The surface that this binder covers is a patch of strands and loops, edged by a short stretch of helix, with nonpolar side chains in the middle and charged ones around the rim. It belongs to a Phage-Barnase-EndoU-ColicinE5/D-RelE like nuclease 4 domain-containing protein from Bacillota, and the sequence shown may be a single domain of it. The binder is a helical minibinder of 66 residues. All structures and all shifts in binding described here are computed, and none has been checked by experiment.

Target sequence: MLTKAEKKNIIRQDILDAAIVYSQNLAGRSFLYVYGEEYFELYFPTNRFLHLTGVATYLSGKEFYKNAKNATLTCDQFFFNSEHPYNSARKKLPCLKRAPELTNTMVCVLKDMQTLSITYKLSVTNLEFTLGLVQQTDNNGNAMPNRFIPMTLRVEDSSVNKSGGGEVIDFIFSKDASKAIYDTLTIKDERKEIPESVRMLITKELCESEVSNQE

Starting binder: MKSEALLKKKGSPENQKEFRRYYNEWWKKLKPTGISKIDLFLKVKSAMMEKLETGEDFDEILKRYF

Predicted complex (target, then binder):
């Protein structure tokens, strides 16, 4: 029943709203996820915002994000096609507005999540929606150990309900990406110790608060 | 009353600690049954949201998810 113009206007507003959330809570920040003795870091580049929206565009990811954040993105600057249908964007954008939940509530990590098109080495999920992750590369194209960026957002339906492959995240820390050391704690399992390998990545104050919480 | 309000309550530090405690207590009990971590996580998450909405006892709610 919606016209093409109505669909475009709805999606445009959703993109603008999601860009505000992304800019305020995710862009330029790095998040450290810890489970058992393992960890990984998740960074949110501004040029990856586009890939989480489900729309297609002729703009670069950088220009798309800039226009969305500044509310100058127009309906003719994005479109739908067979790989980016309206219904996909319609489902993804409400979840993208909630993406900060993947950084400050209890979540799971999935290893080697298989979809019809690609296998994601790591994914983070709240079992309502999932970020498929890809390893970040340095200026020489080499994979950076344990550093990931978002590749896609998938809305949960049936595939994530498969058991056996995931772990519950024990700790989440965050920092401004420009800093070397994590200074903010958002999720903590009170029964667990911060692994030794992680202690060198977080502030001394966060390490000491673990000792005072032994009860 | 809306899902947005419940999400805000769920996100509070106090409720996140309680969510983790429920998960850990029930994992200890149910691990021998062969339940997966993901399956338990889903059930505990659903039960916690229902508890925040209704005020019922968490353990009674969770039993209904099995």
């Amino acid at each position: 029943m919606l016209t093409k113009a109505e669909k475009k206007n709805i999606i445009r507003q959703d993109i603008l709203d999601a860009a505000i959330v992304y800019s305020q809570n995710l862009a330029g920040r790095s998040f450290l996820y810890v489970y058992g003795e393992e960890y990984f870091e998740l960074y949110f580049p501004t040029n990856r915002f586009l890939h989480l929206t489900g729309v297609a565009t002729y703009l670069s990811g950088k220009e798309f994000y800039k226009n969305a954040k500044n509310a100058t993105l127009t309906c003719d600057q994005f479109f739908f096609n067979s790989e980016h249908p309206y219904n996909s964007a319609r489902k993804k954008l409400p979840c993208l507005k909630r993406a900060p939940e993947l950084t400050n509530t209890m979540v799971c990590v999935l290893k080697d999540m298989q979809t019809l098109s690609i296998t994601y080495k790591l994914s983070v999920t709240n079992l309502e929606f999932t970020l498929g992750l890809v390893q970040q590369t340095d200026n020489n194209g080499n994979a950076m150990p344990n550093r990931f960026i978002p590749m896609t957002l998938r809305v949960e339906d049936s595939s994530v309900n498969k058991s056996g492959g995931g772990e519950v995240i024990d700790f989440i820390f965050s920092k401004d990406a420009s800093k070397a050391i994590y200074d903010t704690l958002t999720i903590k399992d009170e029964r667990k110790e911060i692994p030794e390998s992680v202690r060198m990545l977080i502030t001394k104050e966060l390490c000491e608060s673990e000792v005072s919480n032994q009860e | 009353m809306k899902s947005e309000a419940l999400l805000k309550k769920k996100g509070s530090p106090e409720n996140q600690k309680e969510f983790r405690r429920y998960y850990n207590e029930w994992w200890k009990k149910l691990k021998p049954t062969g339940i997966s971590k993901i399956d338990l996580f889903l059930k505990v998450k659903s039960a916690m949201m229902e508890k925040l909405e209704t005020g019922e006892d968490f353990d009674e709610i969770l039993k209904r998810y099995f």

Every residue named with a number above 66 is the target's, and the rest are the binder's. On binder helix 2, Gln16, Phe19, Arg20 and Tyr23 gather around target Met106, while Lys17, Arg20 and Asn24 reach the loop carrying Asp189, Glu190 and Arg191. On helix 3, Ile38, Phe41 and Leu42 cover the nonpolar area around target Cys108 and Leu127, flanked by salt bridges from Lys37 and Lys45. Each design is made from, and compared with, the best so far, called the reference. At first this is the starting binder.

Gln16Lys is predicted to bind much worse. In the reference, Gln16 rests against target Thr105 and hydrogen bonds to the backbone of Met106. The variant cannot be placed reliably on the target, so its contacts are unknown, but a longer, charged side chain may fit poorly where a neutral amide meets the backbone.

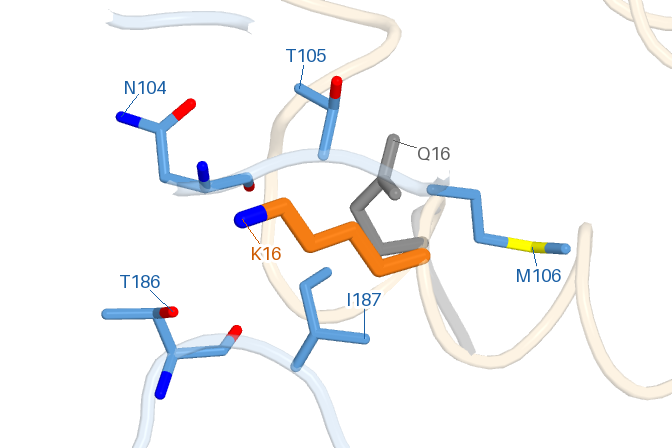
Gln16Lys, laid onto the reference pose near target Thr105, Met106 and Ile187, with the old side chain gray, the new one orange and target residues blue. Dashes in these pictures mark polar contacts in a single prediction; a bond that most other predictions lack is treated as absent in the text.

Asn24Gln is also predicted to bind far worse. Asn24 hydrogen bonds to target Asp189 and lies against Arg191. Glutamine keeps the amide and adds a methylene, which suggests that reach matters here, although there is no dependable model of the variant complex to show it.

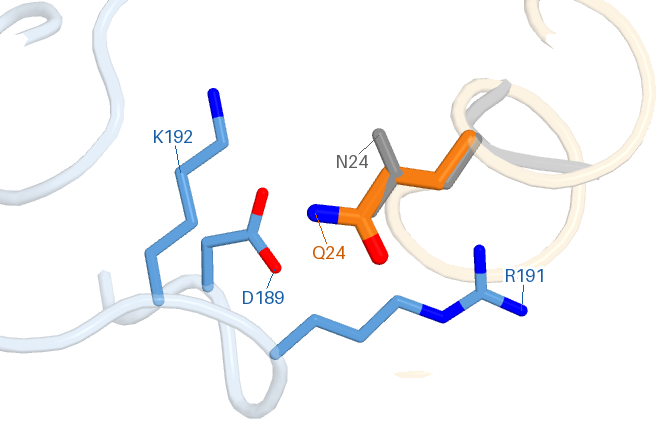
Asn24Gln, laid onto the reference pose beside target Asp189, Arg191 and Lys192.

With Gln16Leu + Glu25Tyr, predicted binding is much worse, and the binder's placement is uncertain. Leucine cannot make the side-chain hydrogen bond that Gln16 offers to target Met106, whereas Glu25 only grazes Arg191. Position 16 is therefore the likelier cause, but the two changes are not separated.

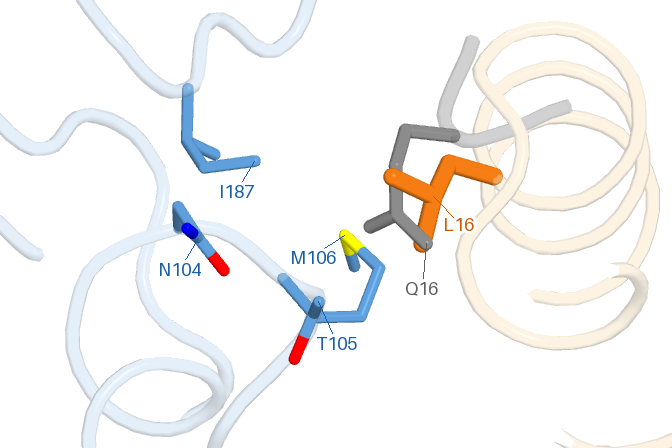
Gln16Leu among target Asn104, Thr105, Met106 and Ile187.

Phe19Trp + Ile38Arg is predicted to bind far worse. Phe19 lies on target Met106, and Ile38 sits among Cys108, Leu110, Leu127 and Gly166. No trustworthy arrangement emerges for the variant. A larger ring could crowd the methionine, and a charge could be costly on the nonpolar patch.

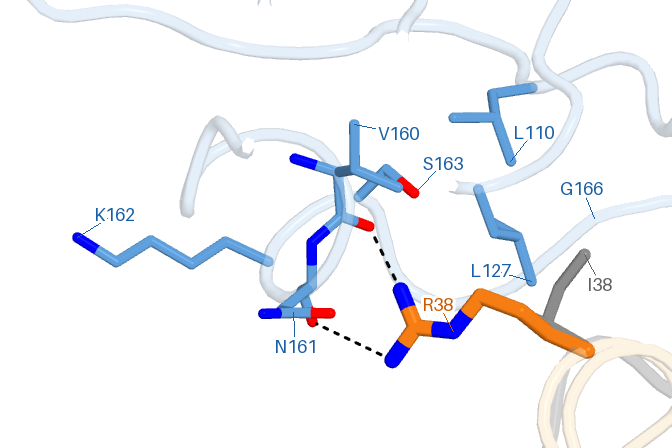
Ile38Arg with target Leu110, Leu127, Val160 and Gly166.

Leu7Pro + Lys17Leu + Phe19Val gives much worse predicted binding, with no clear way of docking. In the reference, Leu7 on helix 1 touches target Arg98, Lys17 pairs with Glu190, and Phe19 covers Met106. Proline tends to disrupt helices, leucine cannot form a salt bridge and valine has little reach, so any of them could contribute.

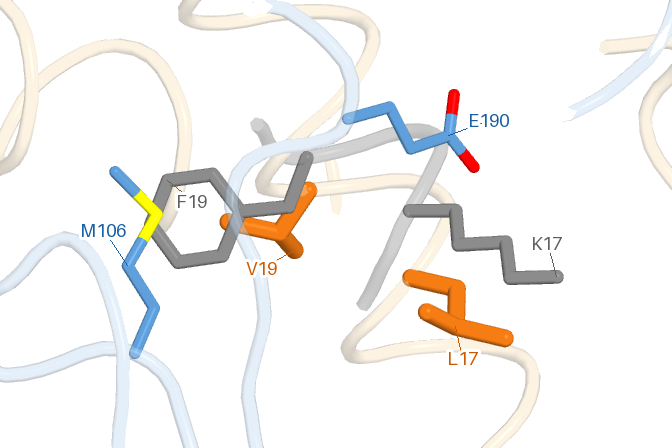
Lys17Leu and Phe19Val with target Glu190 and Met106.

Lys28Asp is predicted to bind much better. Lys28, on helix 2, has no lasting contact with the target, but Asp28 forms a salt bridge with target Arg191. Reversing the charge apparently turns an idle position into a partner for this basic residue on the rim. This design becomes the reference.

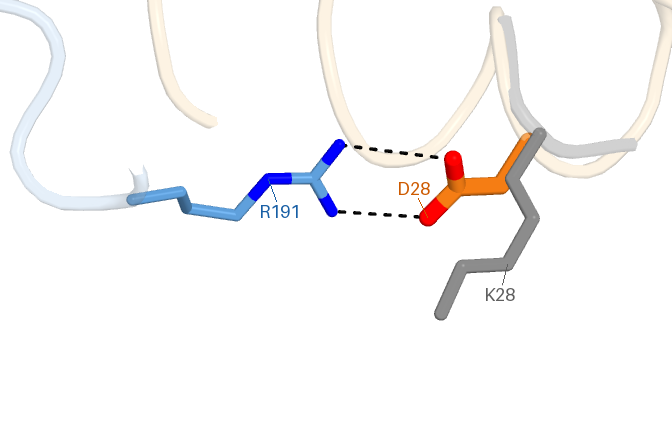
Lys28Asp beside target Arg191.

Phe19Tyr + Lys37Phe + Phe41Lys is predicted to bind far worse. Phe41 lies at the center of the interface, against target Met106, Val107, Cys108, Leu127 and Val168, where burying a lysine should be costly. The design also gives up the Lys37 salt bridge to Glu167 and adds a hydroxyl to the ring beside Met106. Its bound structure is uncertain, and the loss cannot be assigned to one change.

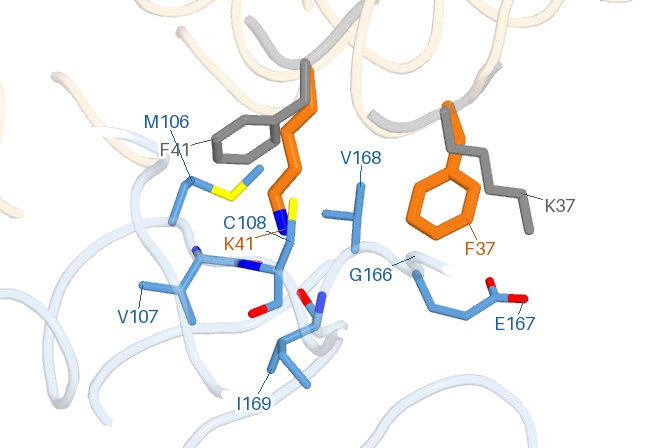
Phe41Lys and Lys37Phe, laid onto the reference pose near target Met106, Cys108, Glu167 and Val168.

Leu42Arg leaves predicted binding about the same. Arginine still lies against target Leu127, presumably through its aliphatic stem, and adds a hydrogen bond to Asn161. Nearby, Ile38 loses contact with Leu127, so small gains and losses may cancel. The reference is unchanged.

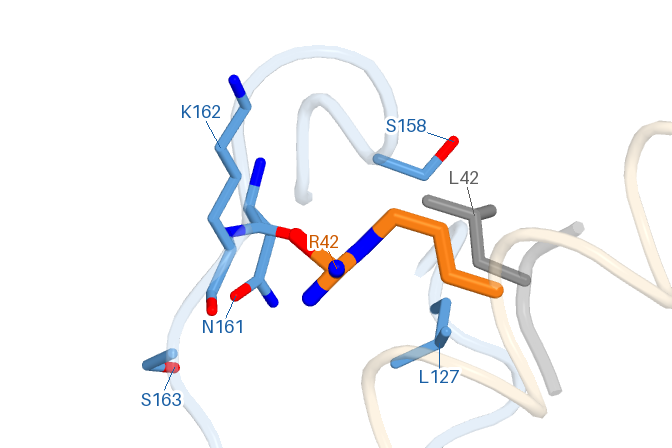
Leu42Arg with target Leu127, Asn161 and Lys162.

For Tyr23Asp + Ile38His, the prediction is much worse binding. Tyr23 covers target Val168, and Ile38 occupies the patch around Cys108 and Leu110. Both replacements bring more polar groups to nonpolar surface, a plausible cause, though the variant yields no reliable complex to inspect.

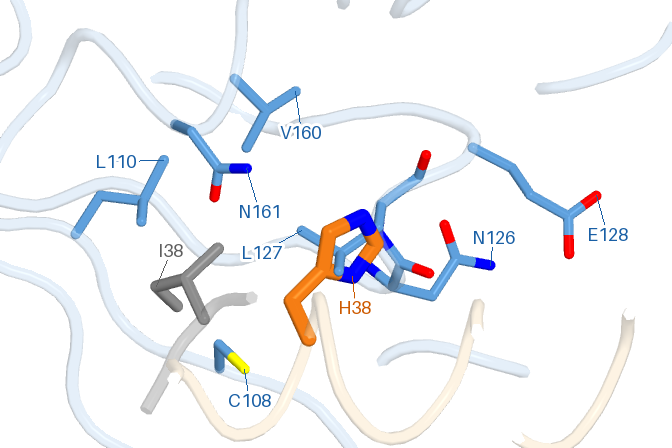
Ile38His, laid onto the reference pose near target Cys108, Leu110 and Leu127.

Arg20Tyr + Leu42Arg is predicted to bind better. Arg20 forms salt bridges with target Asp170 and Asp189, but also sits near the like charge of Lys192. Tyr20 gives up those charge interactions, keeps the hydrogen bond to the Ile169 backbone, and extends the packing from Met106 and Asp189 to Ile187 and Lys188. Arg42 stays on Leu127. Since Leu42Arg alone is neutral, the broader fit of the tyrosine probably supplies the gain. Both changes join Asp28 in the new reference.

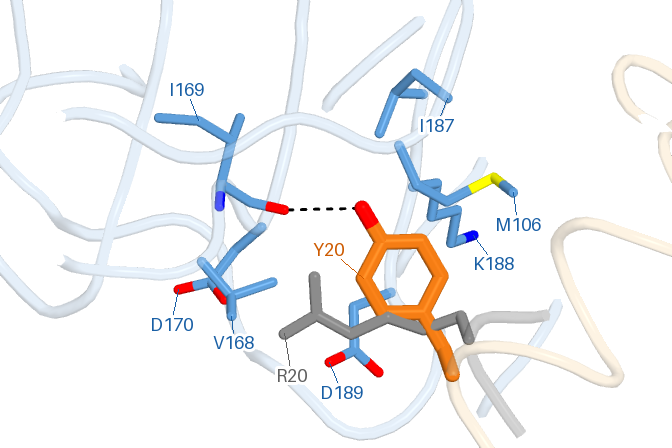
Arg20Tyr among target Met106, Ile169, Asp170, Ile187, Lys188 and Asp189.

Phe19Leu + Asp28Trp + Ile38Tyr is predicted to bind about as well as the reference. Leu19 still touches target Met106, and Tyr38 keeps Leu110 while trading Cys108 and Gly166 for Leu127 and Lys162. Trp28 loses the salt bridge to Arg191 and finds no steady partner. Given the earlier benefit of Asp28, the other changes may be compensating, but the contacts do not settle this. None is carried forward.

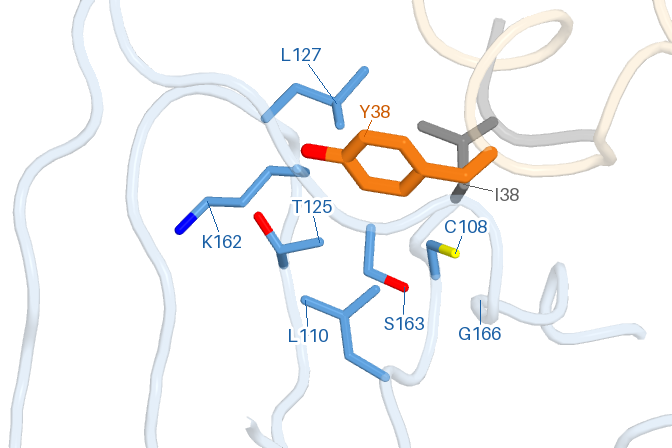
Ile38Tyr with target Cys108, Leu110, Leu127 and Lys162.

Gln16Ser + Tyr20His is predicted to bind worse. In this reference, Gln16 hydrogen bonds to the backbone of target Asn104 and lies against Met106 and Ile187, which the short serine scarcely reaches. His20 retains the bond to Ile169 and the contact with Asp189, but loses Met106, Ile187 and Lys188. The salt bridge from Lys17 to Glu190 also disappears. The smaller side chains seem to leave helix 2 less well seated.

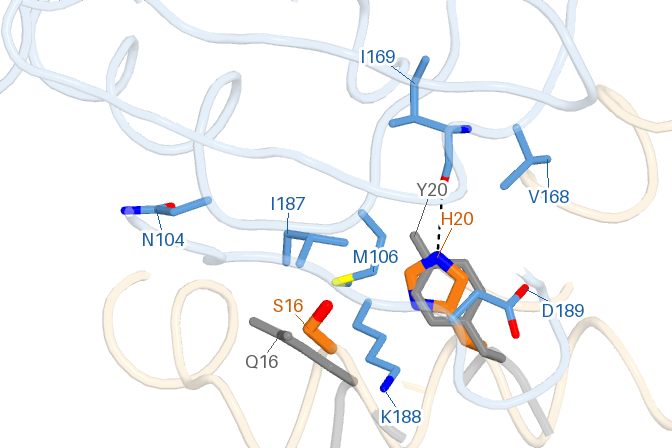
Tyr20His and Gln16Ser with target Asn104, Met106, Ile169, Ile187 and Asp189.

With Tyr20Arg + Phe66Leu, predicted binding is worse. Position 66, at the binder's end, makes no lasting target contact as either residue. Arg20 regains a salt bridge to target Asp189 but leaves Ile187 and Lys188. This agrees with an advantage for tyrosine, although an effect of Leu66 on the binder's own fold cannot be excluded.

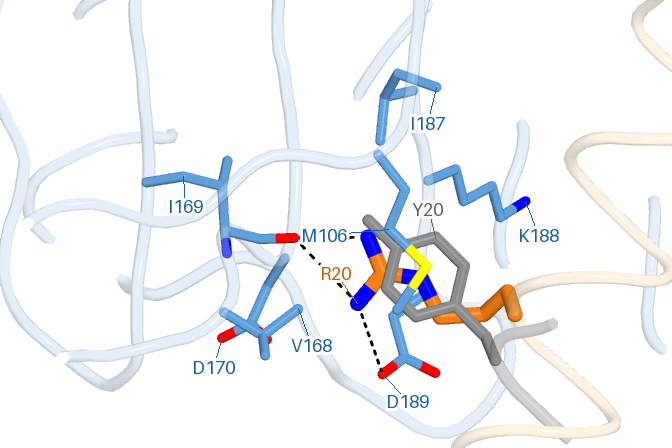
Tyr20Arg near target Met106, Ile169, Ile187, Lys188 and Asp189.

Ile38Leu + Lys45Arg makes little difference to predicted binding. Leu38 still meets target Cys108 and Leu110, though not Gly166. Arg45 preserves the hydrogen bond to the Asn126 backbone and the salt bridge with Glu128, while approaching the like charge of Arg98. Both changes largely conserve the existing chemistry, and neither is kept.

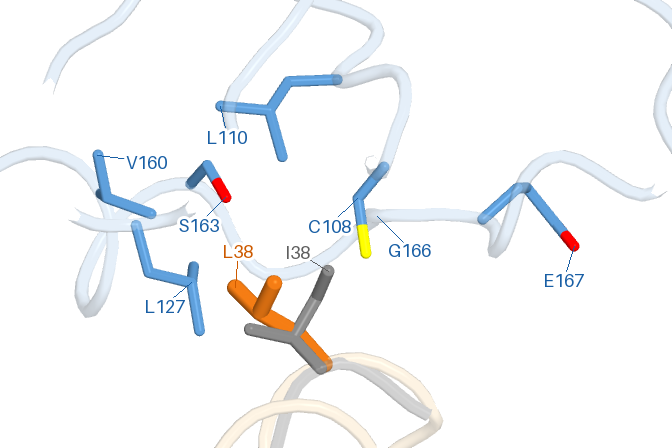
Ile38Leu with target Cys108, Leu110, Leu127 and Gly166.

Tyr20Val + Lys37His is predicted to bind much worse. Val20 touches target Met106 and Asp189, but misses Ile187 and Lys188 and cannot make the bond to the Ile169 backbone that arginine, tyrosine and histidine all provide. His37 rests on Val168 and gives up the salt bridge to Glu167. Losing a polar anchor on each helix may explain the size of the drop.

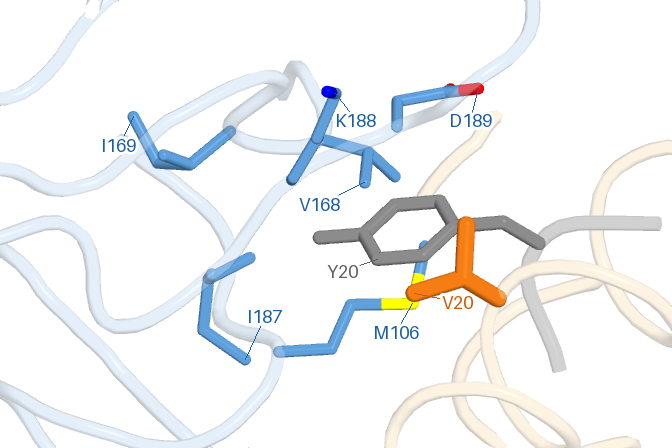
Tyr20Val near target Met106, Ile169, Ile187 and Asp189.

Lys10Phe + Tyr20Arg + Ile38Val is predicted to bind better. Lys10, on helix 1, pairs with target Glu101 and Glu128 but lies close to Arg98. Phe10 has no steady target contact, and Leu7 now settles against Arg98. Arg20 keeps the Ile169 bond and bridges to both Asp170 and Asp189, while Val38 touches Leu127 and Gly166, leaving Cys108 and Leu110. Because the other design with Tyr20Arg fares worse, the gain may come from relieving repulsion at position 10 or from the fit of the smaller valine, but the contacts do not decide it. All three changes are kept.

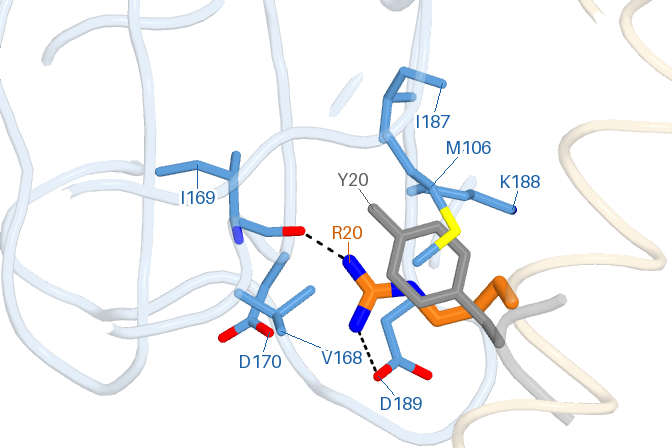
Tyr20Arg with target Met106, Ile169, Asp170 and Asp189.

This last design is the best overall and is predicted to bind much better than the start. It differs from the start by Lys10Phe + Lys28Asp + Ile38Val + Leu42Arg, position 20 having returned to arginine.

Final binder: MKSEALLKKFGSPENQKEFRRYYNEWWDKLKPTGISKVDLFRKVKSAMMEKLETGEDFDEILKRYF

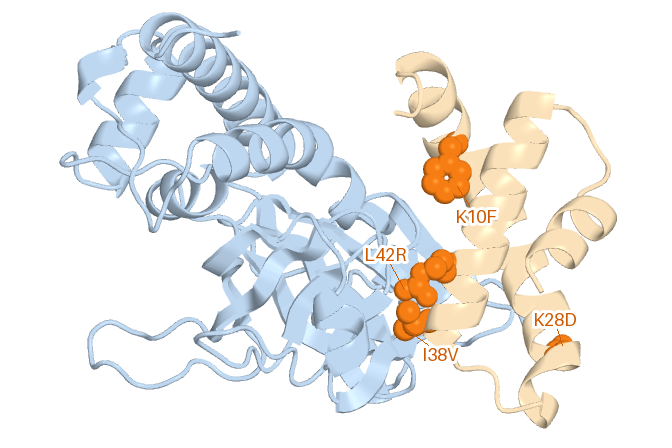
The whole final complex, with the target pale blue, the binder pale orange and the side chains that differ from the start as orange spheres.

Against this target, the predictions favor a nonpolar center surrounded by well-matched polar groups. In the center, binder Phe41, Phe19 and Tyr23 cover the surface around target Met106, Cys108 and Val168. Position 38 accepts isoleucine, valine, leucine or tyrosine in the combinations tried, and position 42 takes leucine or arginine against Leu127. Helix 2 does best with glutamine at 16, asparagine at 24, and a long hydrogen-bonding side chain at 20, tyrosine or arginine, that reaches the Ile169 backbone.

At the rim, the models favor complementary charges: binder Lys17 facing Glu190, Lys37 facing Glu167, lysine or arginine at 45 facing Glu128, and aspartate at 28 facing Arg191, the clearest single gain. They argue directly against lysine at 16 and glutamine at 24. On the less direct evidence of combined changes, they also discourage charged or strongly polar residues at 23, 38 and 41, short side chains at 16 and 20, proline in helix 1, and loss of the positive charge at 17 or 37.